Minibinder recognition of a nucleoside 2-deoxyribosyltransferase-like protein

The starting design was a 63-residue helical minibinder that rested its first and third helices against a loop-rich surface of its target, a nucleoside 2-deoxyribosyltransferase-like protein from Chaetomiaceae.

Target sequence: MVTTVRKPLPTPPKAQVIPAPGRAPTTGKLSVFLAGSITASSAGPDWRLPLIESLRGHQLTLFNPLREDWNASWREDMSFGPFREQVDWEQDMQERADVLVVYFGAMTDAPISLLELGLSARSPTKKIIVVCHNLYPKLGYVEIVSRRLGLDFFKVGNEKDLLWGVQERLLKLLRARLPRRAPPGQQSQQSA

Starting design: MREDLKEYLRILEEFAVDEEFREMLEEFKRLVAEGTEESYERASEVAKEFVRKNYRKYGSLRR

Co-folded model of the target and the binder:
Amino acid sequence: MVTTVRKPLPTPPKAQVIPAPGRAPTTGKLSVFLAGSITASSAGPDWRLPLIESLRGHQLTLFNPLREDWNASWREDMSFGPFREQVDWEQDMQERADVLVVYFGAMTDAPISLLELGLSARSPTKKIIVVCHNLYPKLGYVEIVSRRLGLDFFKVGNEKDLLWGVQERLLKLLRARLPRRAPPGQQSQQSA
Amino acid sequence: MREDLKEYLRILEEFAVDEEFREMLEEFKRLVAEGTEESYERASEVAKEFVRKNYRKYGSLRR
Repeated sequence: MVTTVRKPLPTPPKAQVIPAPGRAPTTGKLSVFLAGSITASSAGPDWRLPLIESLRGHQLTLFNPLREDWNASWREDMSFGPFREQVDWEQDMQERADVLVVYFGAMTDAPISLLELGLSARSPTKKIIVVCHNLYPKLGYVEIVSRRLGLDFFKVGNEKDLLWGVQERLLKLLRARLPRRAPPGQQSQQSA
Repeated sequence: MREDLKEYLRILEEFAVDEEFREMLEEFKRLVAEGTEESYERASEVAKEFVRKNYRKYGSLRR
């Protein structure tokens, strides 16, 4: 009965969100690094926030490189420890995550995202989801390479389709990691 | 208007910085005004072409 369960399960665990530079042990059944363009604007927050909110009820670990405490005055070079810590964290967590999601937004270069995709794209054990806004200038190149390498690639024209497409793919992968429900009524299937 | 086309309009208006791109913006607007499913797909293709051309011409100097 319920009393034999190792942990109480009246509600499913919420997603674990690990923002940079956090290094807590992962608790989710699937870990995901959320790479890509920053889309925060006057119209709303960065795409990662509503995605994370939509995933809260699921057993995921979500690495979020976007942090509220980023200091715009940081030197961005090898000599500045906090910047080095951020870059090291990003590389470490991308390597550690089961899944890399990379979003390429409209009218942006996204050079660090392209580098991150390239570093991961040939790994045979990494699941990579590549999503491009229809108005990403290098869409054609990224699509051709993604398909050539067998990556999970899709295009979107708006944020709703971005969130839905990523959510659908992540939940499918998570379902593959969860134990199956016990079959109901095993007792009478075999005529006794 | 479809949400993607509203977003595309804002982007194209921001980047229509010369006569070629202003002409493409006007073509996009005309297609959106027609309001058929087919004209919306054509508008989307115009927007994609606009972005490819605009980025090729100006992209190293913008975001």

On the first helix, Asp4 lay against target Gly157, Glu7 hydrogen-bonded to target His133, and Tyr8 bonded to target Asn134 while nestling against His133, Leu135 and Gly157. Binder Ile11, Phe15 and Val51 gathered around target Met107, and Tyr55 reached target Asp109, Pro137 and Lys138. All structures and effects on binding described here were computed rather than measured.

The first design combined Y8F and G59K, and predicted binding was sharply reduced. No reliable pose emerged. Phenylalanine lacks the hydroxyl with which Tyr8 could bond to target Asn134, a plausible cause, although replacing the flexible binder Gly59 may also have mattered.

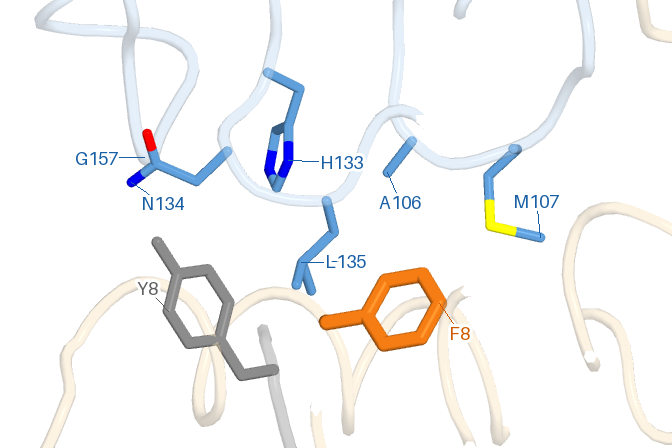
Y8F is shown near target His133, Asn134, Leu135 and Gly157, with the old side chain gray, the new one orange and target residues blue. The close-ups each come from a single predicted structure, whose polar contacts are dashed; some don't hold up in repeat predictions, and the text doesn't count them.

L61S left predicted binding essentially unchanged. Neither leucine nor serine at this position in the binder's tail made lasting contact with the target, and the starting design remained the running best.

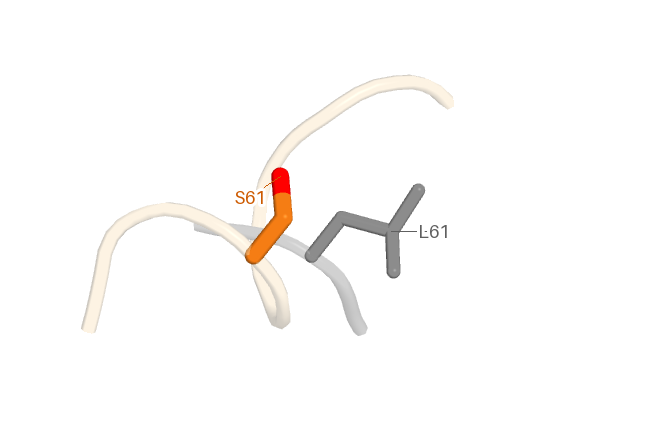
L61S is shown with no target residue close enough to draw.

Y8E with V51L had a strongly negative predicted effect, leaving the binder's placement uncertain. Glutamate put a charge where an aromatic ring had covered target Leu135, while leucine added bulk beside target Met107 and Pro137. Either could have spoiled the fit.

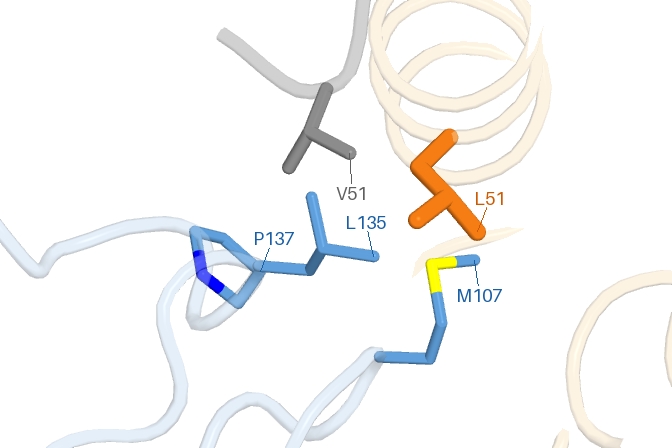
V51L is shown with target Met107, Leu135 and Pro137.

S60G was predicted to be tolerated, without a gain, and was not kept. This tail position had no stable partner on the target before or after the mutation.

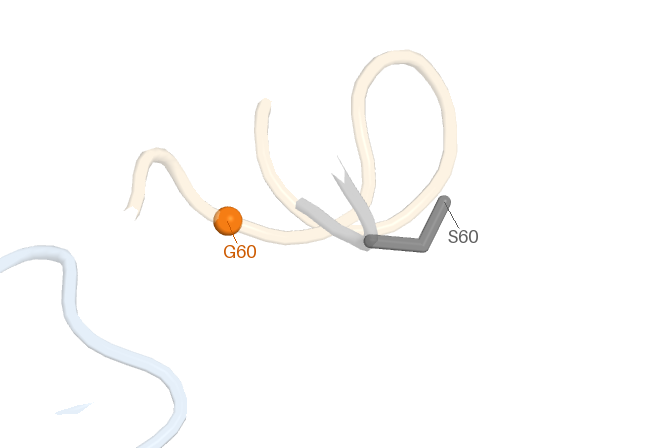
S60G is shown with the old binder overlaid on the new pose and no target residue nearby.

A47F was predicted to be severely damaging. Ala47, on the third helix, had only grazed target Leu135, and with phenylalanine the complex could not be modelled confidently. There was probably too little room for a ring.

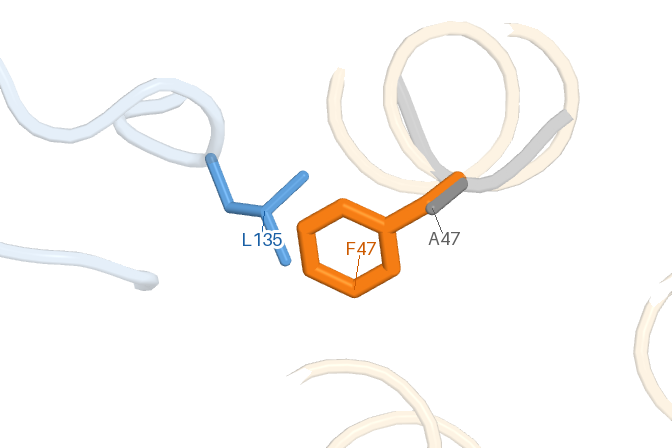
A47F is overlaid on the earlier pose beside target Leu135.

The R62L design outperformed the start in silico and became the running best. Arg62 had merely brushed target Asp109, whereas leucine settled against target Met107 and Thr108, and binder Ile11 gained contact with target Ala106. A nonpolar side chain apparently helped the tail join the hydrophobic patch.

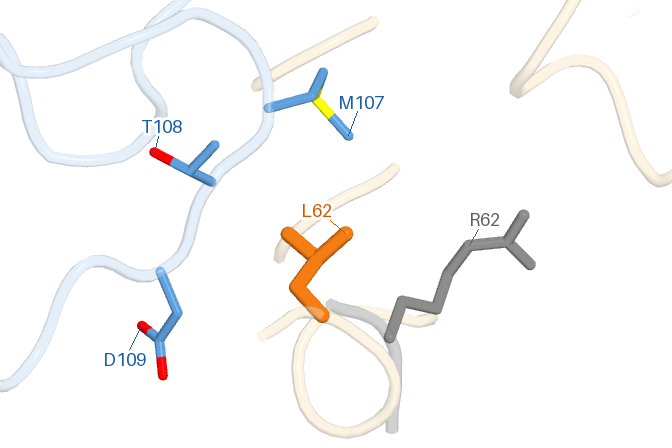
R62L is shown with target Met107, Thr108 and Asp109.

Y8I, A47I and V51L together greatly reduced predicted binding, and no dependable pose remained. All three positions had bordered target Leu135. Loss of the tyrosine's ring and hydrogen bond, crowding from the larger third-helix residues, or both could have been responsible.

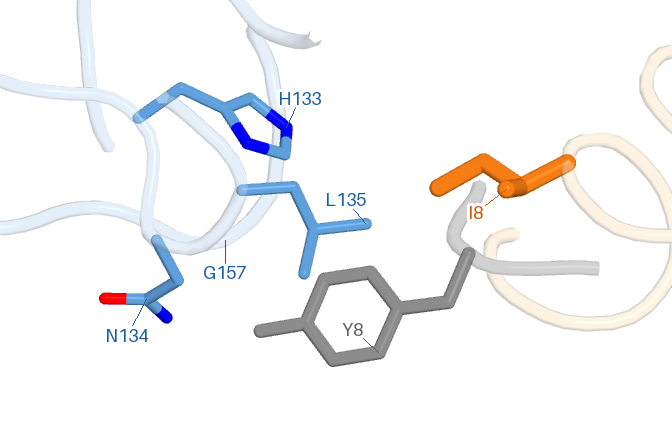
Y8I is overlaid on the earlier pose with target His133, Asn134, Leu135 and Gly157.

V51A and Y55V had a positive predicted effect, and both were carried forward. Ala51 retained contact with target Leu135 but gave up Met107 and Pro137. Val55 lost the tyrosine's hydrogen bond to target Asp109 and lay against Met107, Thr108 and Pro137. Binder Phe50 now reached target Met107, although Leu62 left it and binder Arg63 lost a backbone bond to target Asp109. The smaller side chains may jointly have let the third helix seat more closely.

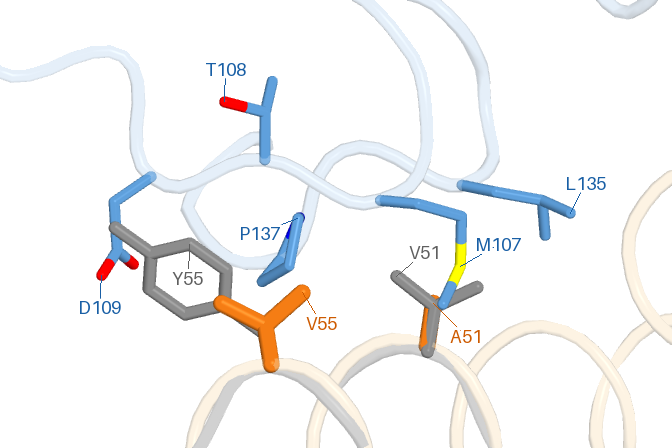
Y55V and V51A are shown with target Met107, Thr108, Leu135 and Pro137, the old binder overlaid on the new pose.

With E3R and E7A, predicted binding was about the same, and neither was retained. Ala7 gave up hydrogen bonds to target His133 and the Glu159 backbone, while Arg3 met target Asn158 but approached the like-charged Lys160. Binder Asp4 gained a bond to target Asn158 while nearing the acidic Asp161, so gains and losses may have cancelled.

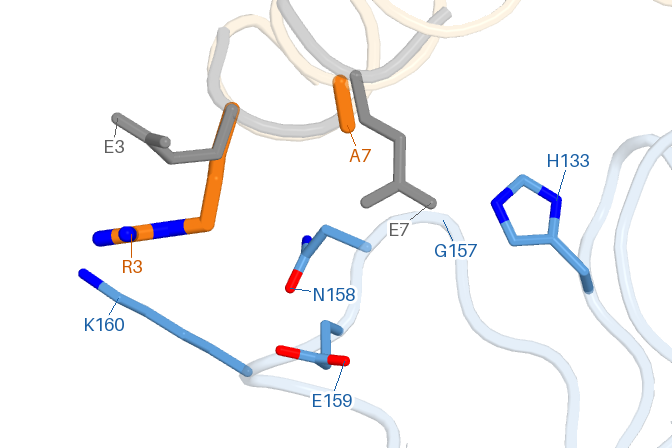
E7A and E3R are shown with target His133, Asn158, Glu159 and Lys160.

A design carrying N54V and S60F underperformed the running best in silico. Valine kept little of Asn54's contact with target Met107, and Phe60 found no steady partner where serine had skimmed target Thr108 and Asp109. The added hydrophobic surface seemingly went unused.

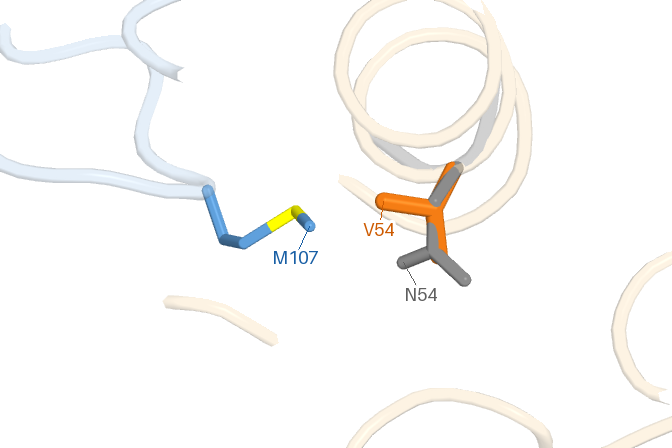
N54V is shown beside target Met107.

K48Q with L61S improved predicted binding and gave a new running best. Lys48 had scarcely reached the target, but glutamine's amide hydrogen-bonded to the backbone of target Asn134. Ser61 now rested on target Pro111, binder Ser60 bonded to the target Met107 backbone, and binder Asp4 bonded to target Asn158. The earlier neutrality of L61S pointed toward Gln48, but the tail now sat differently, so both may have contributed.

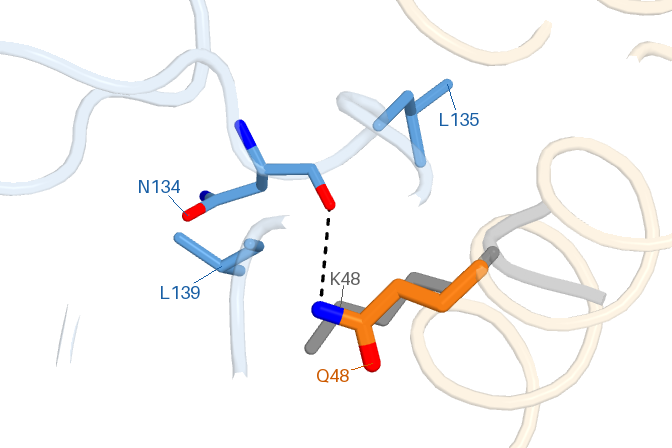
K48Q is shown with target Asn134, Leu135 and Leu139.

The predicted effect of D4A with L62E was strongly negative, and the binder could no longer be placed with confidence. Alanine could not keep Asp4's bond to target Asn158. Leu62 had been held by its backbone to target Ile38 and Thr108, and a carboxylate may have been unwelcome near target Asp109. The two effects could not be separated.

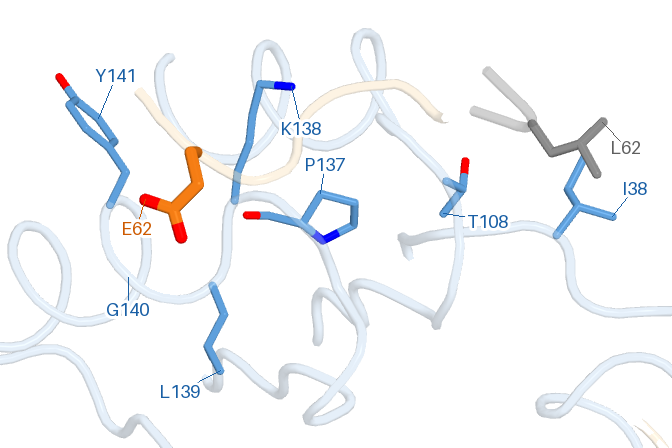
L62E is overlaid on the earlier pose with target residues including Ile38, Thr108 and Lys138.

E3A and V55I were predicted to be damaging as a pair. Ala3 largely withdrew from target Asn158, and Ile55 kept target Met107 and Pro137 but lost Thr108. Binder Asp4 and Ser60 also lost their respective bonds to target Asn158 and Met107, suggesting a small shift across the interface.

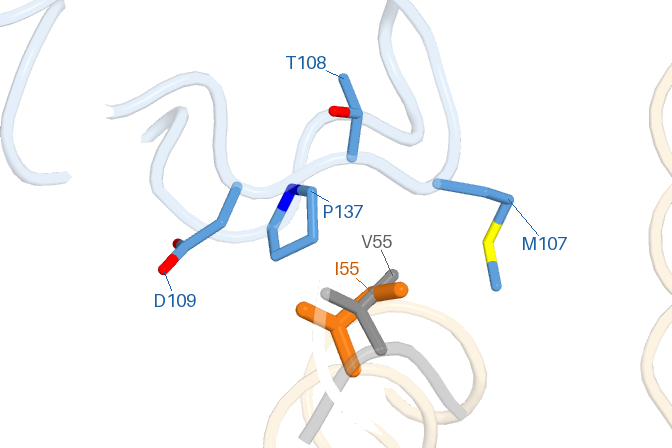
V55I is shown with target Met107, Thr108, Asp109 and Pro137.

Predicted binding was reduced by the combination of E7D, A47G and S60G. The shorter Asp7 no longer bonded to target His133, and Gly47 lacked the methyl group that by now leaned on target Leu135. Gly60 kept a backbone bond to target Asp109 but lost serine's bonds to Met107 and Thr108. Any of these losses could have outweighed a new backbone bond between binder Ser61 and target Ala110.

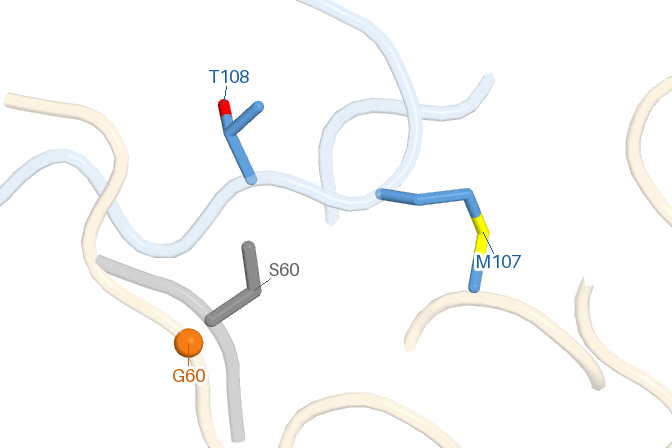
S60G is shown with target Met107 and Thr108.

E7A with F21L was predicted to be tolerated, leaving the running best in place. Position 21, on the second helix, stayed clear of the target. Ala7 again gave up the bond to target His133 at no evident cost, suggesting that this bond was dispensable.

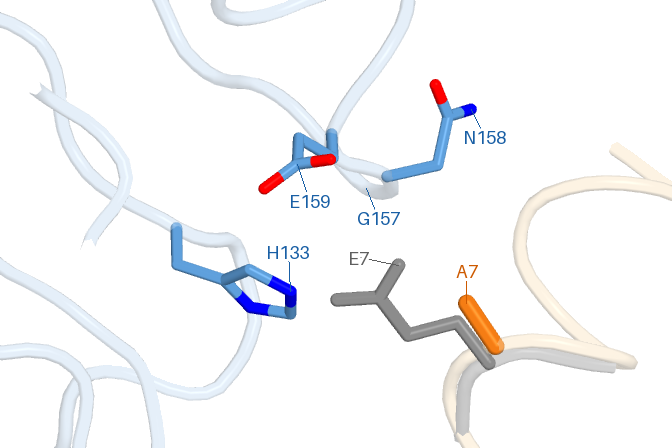
E7A is shown with target His133, Gly157, Asn158 and Glu159.

F21L, N54H and S60G together were predicted to be advantageous and were all kept. Leu21 remained outside the interface, His54 lay on target Met107 as asparagine had, and Gly60 shed serine's hydrogen bonds, only grazing target Asp109. Elsewhere, binder Glu14 gained a bond to target Ser41, and binder Glu7 one to the target Glu159 backbone. Contacts at the mutated positions did not explain the gain.

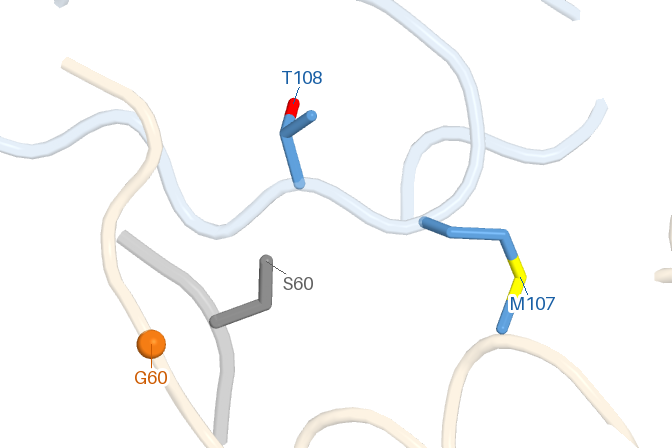
S60G is shown beside target Met107 and Thr108.

This design was the best overall and far outperformed the start in silico, carrying F21L, K48Q, V51A, N54H, Y55V, S60G, L61S and R62L.

Final design: MREDLKEYLRILEEFAVDEELREMLEEFKRLVAEGTEESYERASEVAQEFARKHVRKYGGSLR

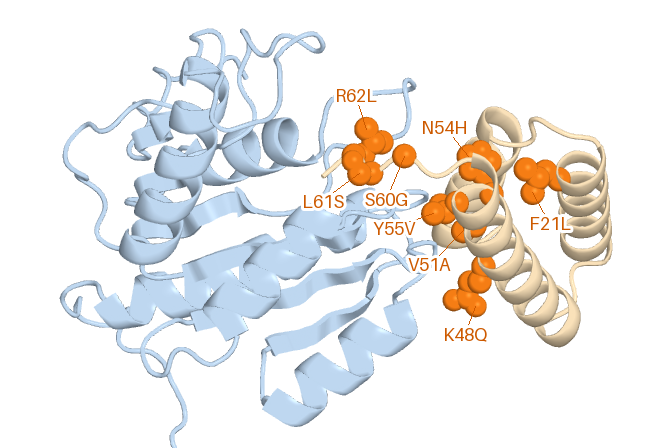
The final complex is shown with the target pale blue, the binder pale orange and side chains that differ from the start as orange spheres.

The predictions favored a closely fitted, largely nonpolar cover for target Met107, Leu135 and Pro137. Binder Ile11, Phe15, Phe50 and His54 supplied the larger side chains, and Ala47, Ala51 and Val55 the compact ones. Polar groups lined the rim: binder Tyr8 and Gln48 bonded to target Asn134, Asp4 to target Asn158, and Glu14 to target Ser41 and Ser42. In the tail, leucine was preferred at position 62, the backbone bonded to target Ile38, Ala110, Ile112 and Ser113, and binder Arg63 formed salt bridges with target Glu90 and Glu116.

The clearest thing to avoid was a bulky residue at binder position 47. Every design that replaced Tyr8 also fared much worse in silico, though always with other mutations present. With the same caveat, the predictions disfavored leucine at 51, isoleucine at 55, glycine at 47, and a negative charge at 62 combined with loss of Asp4.